# Mutating a minibinder against a Geothrix cupin

The target is a cupin domain-containing protein from Geothrix.

Target sequence: MRIHSLQEVPVMTLGSGAAIQKHMLVGPGEVPHVMQFVRACFQPSQVAPAHAHPDMTELFYIESGEGTLIVDGVPHPLRPGVSFLVEPGEQHEIRSSPGSELVVVYVSVHS

Starting minibinder: MSREEVERFYRYAAEFIEQMGELYIIRGAGVDPEDRRELREIYRRYLAGELDYKEVLKFFFLYSI

Folding the sequences together gives this model.
């Protein structure tokens, strides 16, 4: 069993501060098939650029804020309580709305 | 993890690192120029066997979701 409060988990970022700020709750190599379990904090208008994961399923839950999910070019509004699954090969992009932060909790699982 | 699970995880991680290296470092898609230089150095160390793949993943995941 492992128990941590969020404040015990360091925020990961790169030197510019332009990367999405992330708390890595579970990292790669800790649990079979789990690549990461993460809480991601988007600044207003921040974008996770469109891409696809050929061998990975991702499960998402919106903790707070507002944004847009785009899957294979189709937009879906994001608000607190929304959950979704991205299947292998689906192109996806996530962006926070102007004037809003977006906090997303997600897990990435390879097959 | 079993020996087979460890090997499968490593192979998948290596493929992901190559894919993201092409996207973020070679093409620079959506990556701040300062961070691109930092990721390039991280990737160089990985290829040279100086950095563990699990550490590389943590940095590369900062631009993917």
């Amino acid at each position: 069993m492992r128990i941590h409060s969020l404040q015990e988990v360091p925020v990961m970022t790169l030197g510019s501060g332009a990367a999405i700020q992330k708390h890595m709750l579970v990292g790669p190599g800790e649990v079979p098939h789990v690549m990461q379990f993460v809480r991601a904090c988007f600044q207003p208008s921040q974008v996770a650029p469109a891409h696809a994961h050929p061998d990975m399923t991702e499960l998402f839950y919106i903790e707070s804020g507002e944004g847009t999910l785009i899957v294979d070019g189709v937009p879906h509004p994001l608000r607190p309580g929304v959950s979704f699954l991205v299947e292998p090969g689906e192109q996806h992009e996530i962006r926070s709305s102007p004037g809003s932060e977006l906090v997303v909790v997600y897990v990435s699982v390879h097959s | 993890m079993s020996r087979e699970e460890v090997e499968r995880f490593y192979r998948y991680a290596a493929e992901f690192i190559e894919q993201m290296g092409e996207l973020y470092i070679i093409r620079g898609a959506g990556v701040d120029p300062e961070d691109r230089r930092e990721l390039r150095e991280i990737y160089r160390r990985y290829l040279a066997g100086e950095l563990d793949y699990k550490e590389v993943l943590k940095f590369f995941f900062l631009y993917s979701i």

Every structure and effect described here comes from computer prediction, not from measurement.

## The binder's helices and C-terminal tail

What does M1F+E38Y+L62D do to the starting binder?

Prediction: The mutant ranks lower, so the starting design remains the template, the best so far. In the template, M1 touches target P32, E38 hydrogen-bonds to the backbone of target G15, and L62 in helix 3 nestles against target M12, T13, L14 and K22. A charged aspartate plausibly suits that largely greasy patch poorly, but the mutant cannot be placed reliably and no mutation is tested alone.

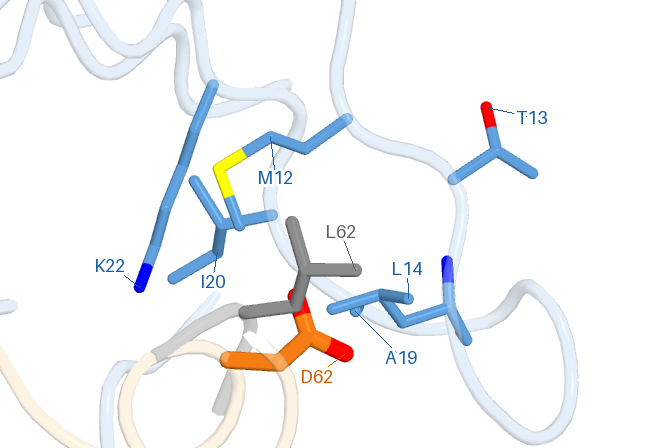
L62D beside target M12, T13, L14 and K22, with the old side chain gray, the new one orange and target residues blue. Dashes in these pictures mark polar contacts in a single prediction; the text follows the consensus of the predictions, so the two can differ.

How does Q19R+F61L fare?

Prediction: Binding is expected to be stronger, and this mutant becomes the template. In helix 1, R19 keeps the glutamine's contact with target P54 and adds a salt bridge to target D55. In helix 3, L61 retains the backbone hydrogen bond to target K22 and the contact with Q36, while trading target M35 for M24 and P28. The charge pair is an appealing explanation, though the smaller leucine may also help.

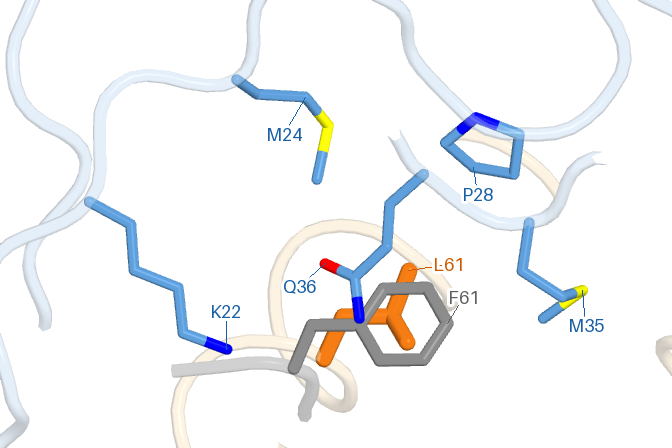
F61L with target K22, M24, P28, M35 and Q36.

What happens with R8E+F16M+S64E?

Prediction: It ranks higher, and all three mutations carry forward. F16 touches only target M35 in the template, whereas the flexible M16 also reaches target D55, M56 and H110. In the tail, E64 keeps the serine's hydrogen bonds, adds one from its backbone to target Q36, and rests against target H53 and M56. Position 8 goes from no steady contact to grazing target H33. Fuller contact at 16 and 64 probably matters, but the credit cannot be divided.

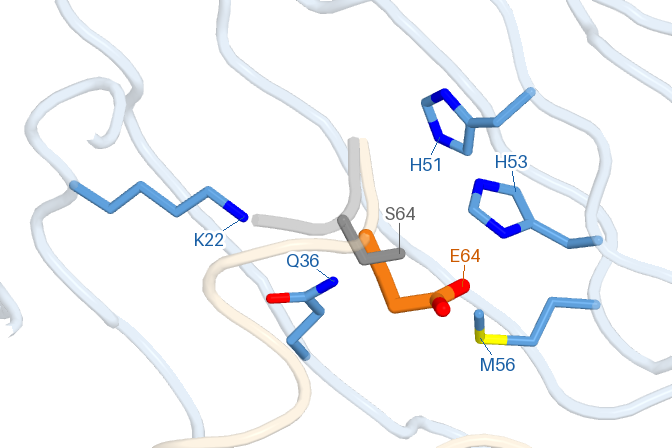
S64E among target K22, Q36, H51, H53 and M56.

## The surfaces around target L14 and M35

Where does E34K+E38S+F59I rank?

Prediction: Far below the template. The model offers no dependable arrangement, so only the old contacts can guide us. Binder E34 lies against target S16, E38 touches target L14 and bonds to the G15 backbone, and F59 also covers L14. Reversing a charge and shrinking two side chains may loosen the hold on this one target loop.

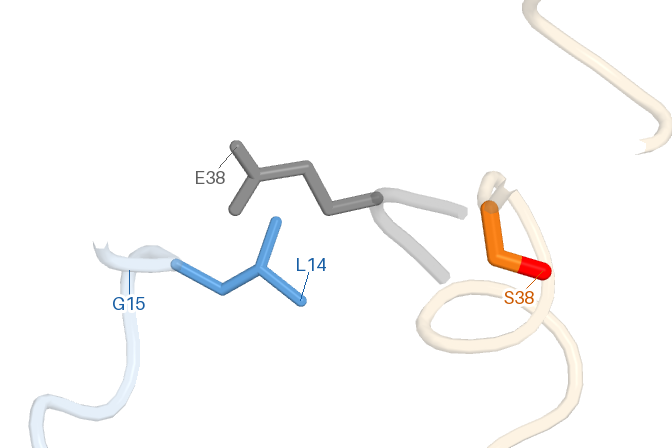
E38S laid onto the template's pose, near target L14 and G15.

And Y12A+D32S+E38R?

Prediction: This mutant is expected to be a much weaker binder, and its position on the target is uncertain. Binder Y12 hydrogen-bonds to the backbone of target H33 and leans on M35 and H110, work that an alanine side chain cannot do. D32, next to target S16, and E38, on target L14 and G15, change too, so the lost ring is only one suspect.

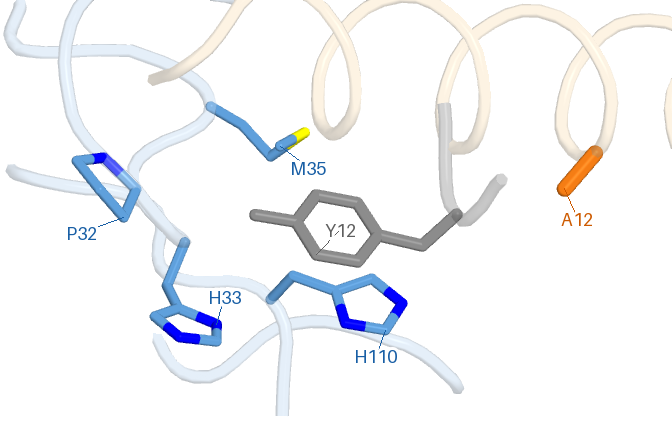
Y12A laid onto the template's pose, with target P32, H33, M35 and H110.

What comes of E5L+M16Y, both in helix 1?

Prediction: Modelled binding is reduced. L5 touches target P32 just as the glutamate does. Y16 keeps target M35 and M56 but gives up D55 and H110, although binder Y12 picks up a hydrogen bond to target D55. Like the earlier phenylalanine, tyrosine reaches less of this surface than methionine, suggesting that a flexible chain fits better than a ring. E5L could still contribute.

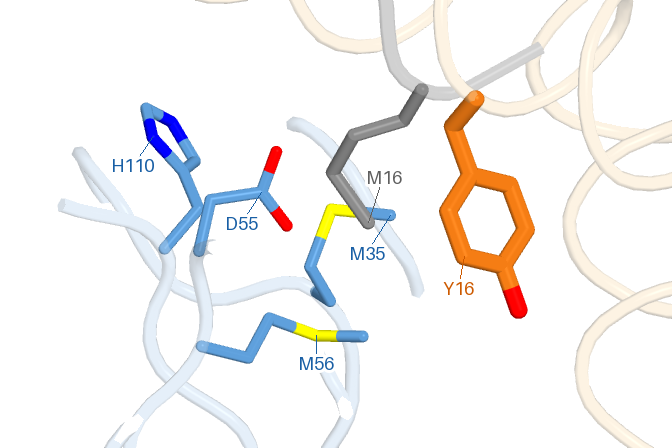
M16Y with target M35, D55, M56 and H110.

How does F9R+E64S compare?

Prediction: It ranks lower. Binder F9 in helix 1 lies across target P28, G29 and M35, and arginine exchanges all that for a hydrogen bond to the G29 backbone. Returning to S64 forfeits the bond to target Q36 and the close fit against H53 and M56. Both mutations give up packing, so either could account for the drop.

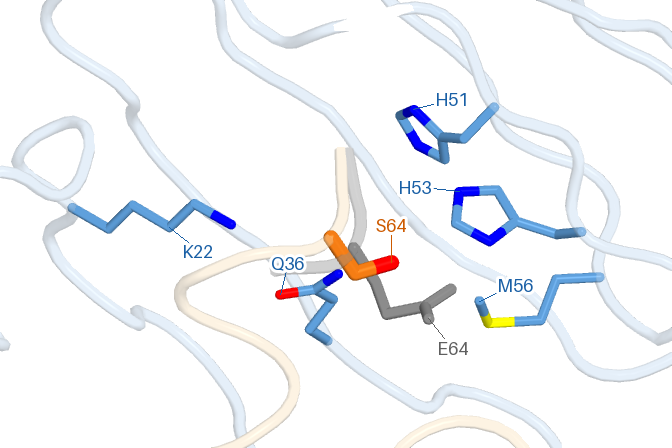
E64S with target K22, Q36, H51, H53 and M56.

What is the effect of F9M+L62V?

Prediction: Computed binding falls sharply, with no trustworthy placement of the binder. Both replacements are hydrophobic, but methionine lacks the flat ring that F9 sets against target P28, G29 and M35. Valine is shorter than L62, which reaches target M12, T13, L14 and K22, and is less comfortable in a helix. Greasiness alone appears insufficient at one or both positions.

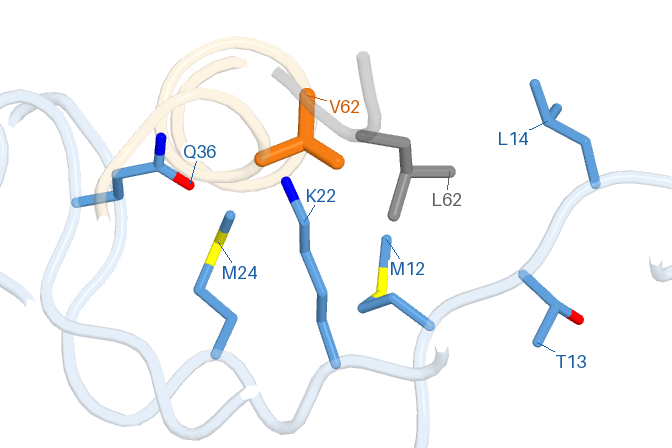
L62V laid onto the template's pose, with target M12, T13, L14, K22, M24 and Q36.

## Along helices 1 and 3

What does L23R do on its own?

Prediction: The mutant ranks higher and takes over as the template. L23 in helix 1 has no steady contact with the target, while the longer arginine donates a hydrogen bond to the backbone of target A52. This single mutation earns the credit, most likely because it reaches a polar partner that a leucine side chain cannot bond to.

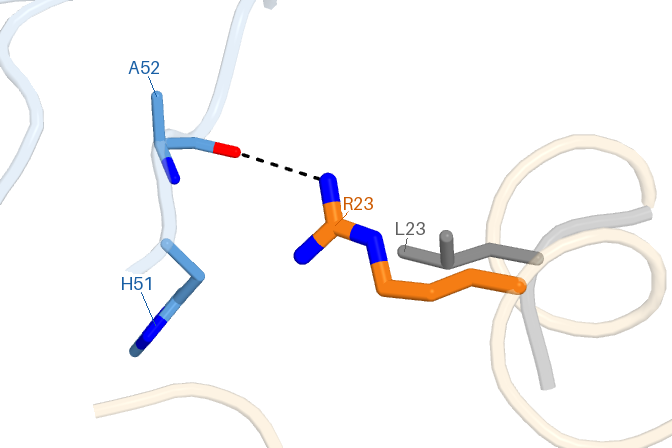
L23R near target H51 and A52.

What about F9S+Y63F?

Prediction: A weaker binder is expected. The small S9 makes no steady contact, abandoning target P28, G29 and M35. At the end of helix 3, F63 keeps target L14 but loses the tyrosine's contact with target A19. Every mutant that replaces F9 has ranked lower, which hints that the ring matters, though each also carries another mutation.

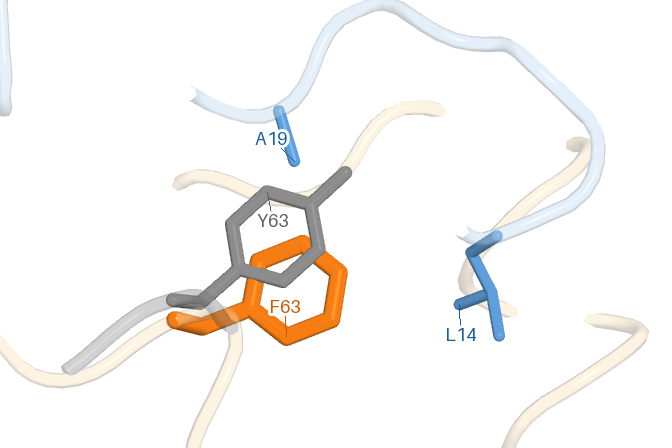
Y63F with target L14 and A19.

How does E8L+F59Q turn out?

Prediction: It falls below the template. Position 8 only brushes target H33, whether it is glutamate or leucine. The clearer change is in helix 3, where F59 presses against target M12 and L14, but Q59 merely skims that stretch. A polar amide is probably a poor substitute for an aromatic ring on these nonpolar side chains.

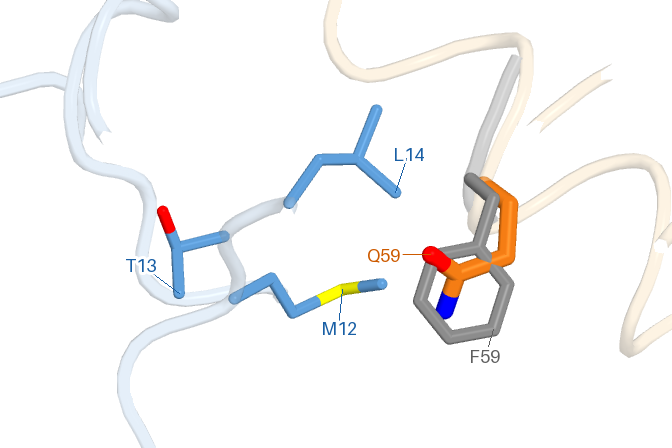
F59Q with target M12, T13 and L14.

What follows from K58R?

Prediction: Binding is reduced in the model, although the charge is unchanged. K58 in helix 3 lies along target M12, M24 and P28, whereas arginine keeps only M24 and P28. Binder Y12 also loses its hydrogen bond to target H33. Lysine seems to serve here through its slim hydrocarbon stem, and arginine's broad tip may fit less well.

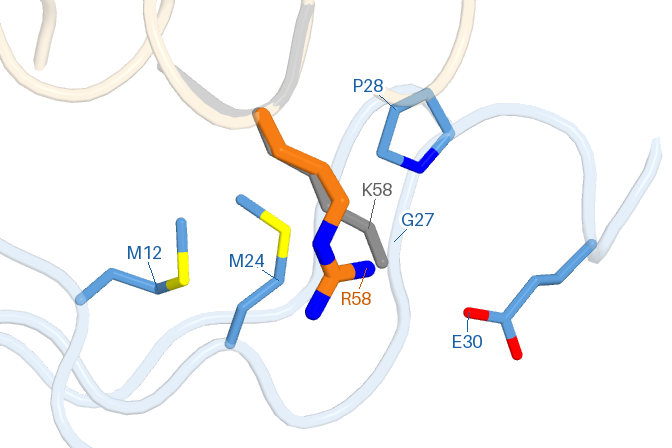
K58R with target M12, M24, G27, P28 and E30.

## The tail pocket and the target's flanking loops

What does I65L do at the binder's C-terminus?

Prediction: This mutant ranks far lower. I65 sits against target I20, K22, A48 and Y106. Leucine keeps Y106 and the backbone hydrogen bonds to target H51, H53 and H92, but swaps the other contacts for target F42, F60 and I94. Elsewhere, binder R19 loses its salt bridge and Y12 its hydrogen bond. The different branching may shift the whole binder, but the pocket contacts alone do not explain so large a drop.

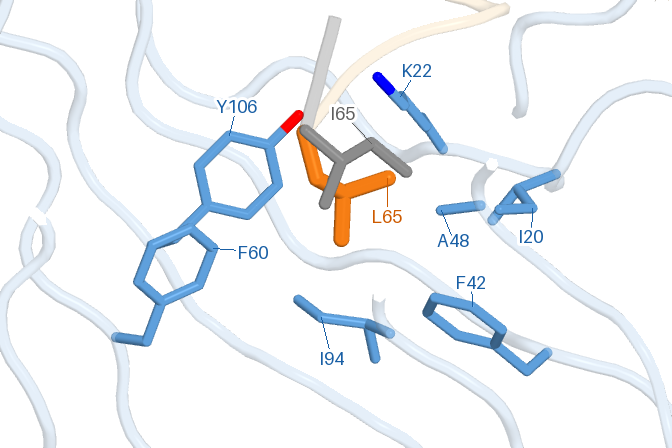
I65L among target I20, K22, F42, A48, F60, I94 and Y106.

What if R19Q+R23L+E64S restores three starting residues?

Prediction: Much weaker binding is expected. Q19 hardly reaches target P54 and D55 and cannot form the salt bridge. L23 loses the bond to target A52, while S64 gives up target Q36 and M56. The result supports these three template residues as a group, although only R23 has shown its value alone.

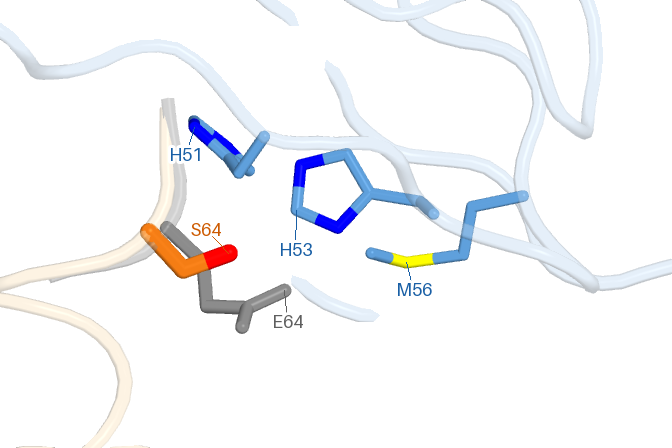
E64S with target H51, H53 and M56.

Where does R19L+L39I+F59W land?

Prediction: It ranks far lower, and the model cannot settle on how it binds. Leucine at 19 has no charge to pair with target D55. Binder L39 in helix 2 touches target L14, and F59 covers both M12 and L14. Altered branching at 39 and a larger ring at 59 could disturb that cluster, but the three effects are inseparable.

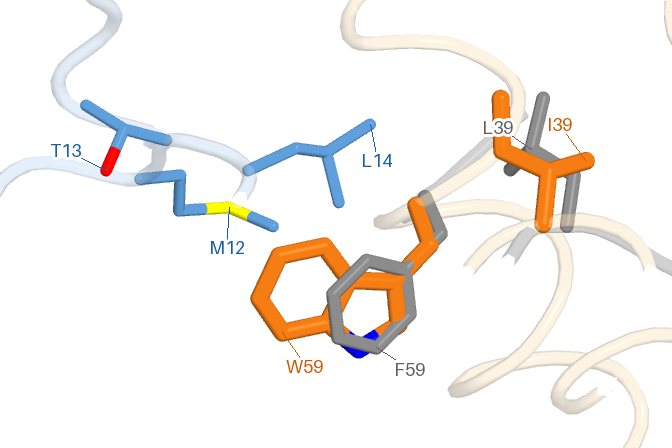
F59W and L39I near target M12, T13 and L14.

How does L39Y fare alone?

Prediction: The computed loss is large, and no reliable complex emerges. In the template, L39 joins F59, L62 and Y63 around target L14. A bulky tyrosine with a polar hydroxyl may crowd this group or upset the binder's own fold. With the earlier isoleucine mutant, this suggests a preference for leucine's particular shape.

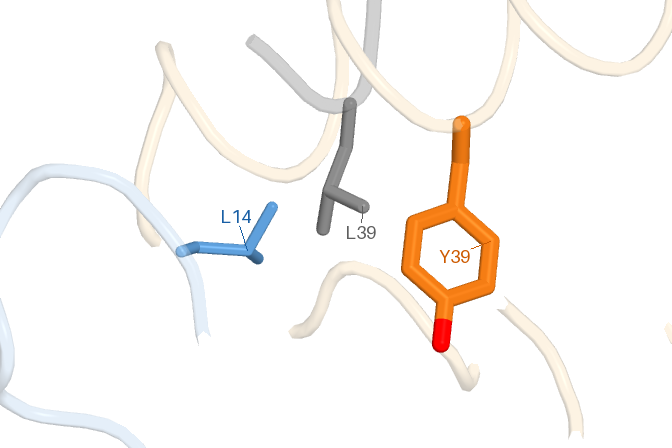
L39Y laid onto the template's pose, beside target L14.

## The whole interface

The best design is the template formed by L23R, carrying R8E+F16M+Q19R+L23R+F61L+S64E. It ranks far higher than the start, and its interface is predicted with confidence.

Final sequence: MSREEVEEFYRYAAEMIERMGERYIIRGAGVDPEDRRELREIYRRYLAGELDYKEVLKFFLLYEI

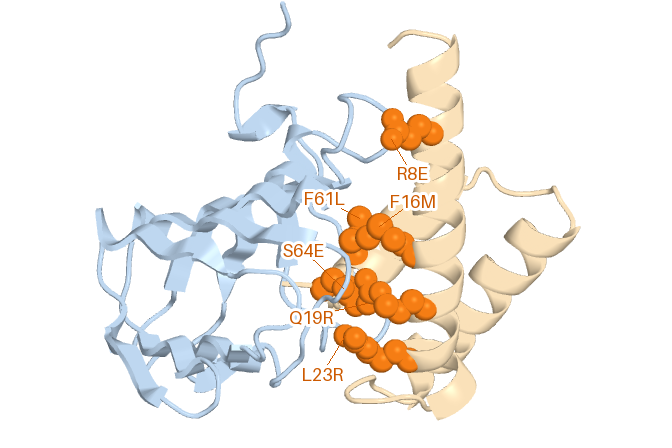
The whole final complex, with the target pale blue, the binder pale orange and side chains that differ from the start as orange spheres.

The predictions favor a closely fitted hydrophobic collar around target M12 and L14, built from binder L39, F59, L62 and Y63, with lysine at 58. Binder D35 and E38 add hydrogen bonds to the target's G15–S16 loop. Around target P28 and M35, the preferred set is aromatic F9 and Y12, flexible M16 and L61.

Along target A52 to D55, the predictions favor arginines at binder positions 19 and 23, one for a salt bridge and one for a backbone hydrogen bond. In the tail, they favor glutamate at 64 against target H53 and M56, and isoleucine at 65 in the pocket by target I20 and Y106.

The clearest changes to avoid are L39Y, K58R and I65L, each predicted to weaken binding by itself. Removing the rings at 9 and 12, or putting polar residues at 59 and 62, also looks unfavorable, though that evidence comes only from combined mutations.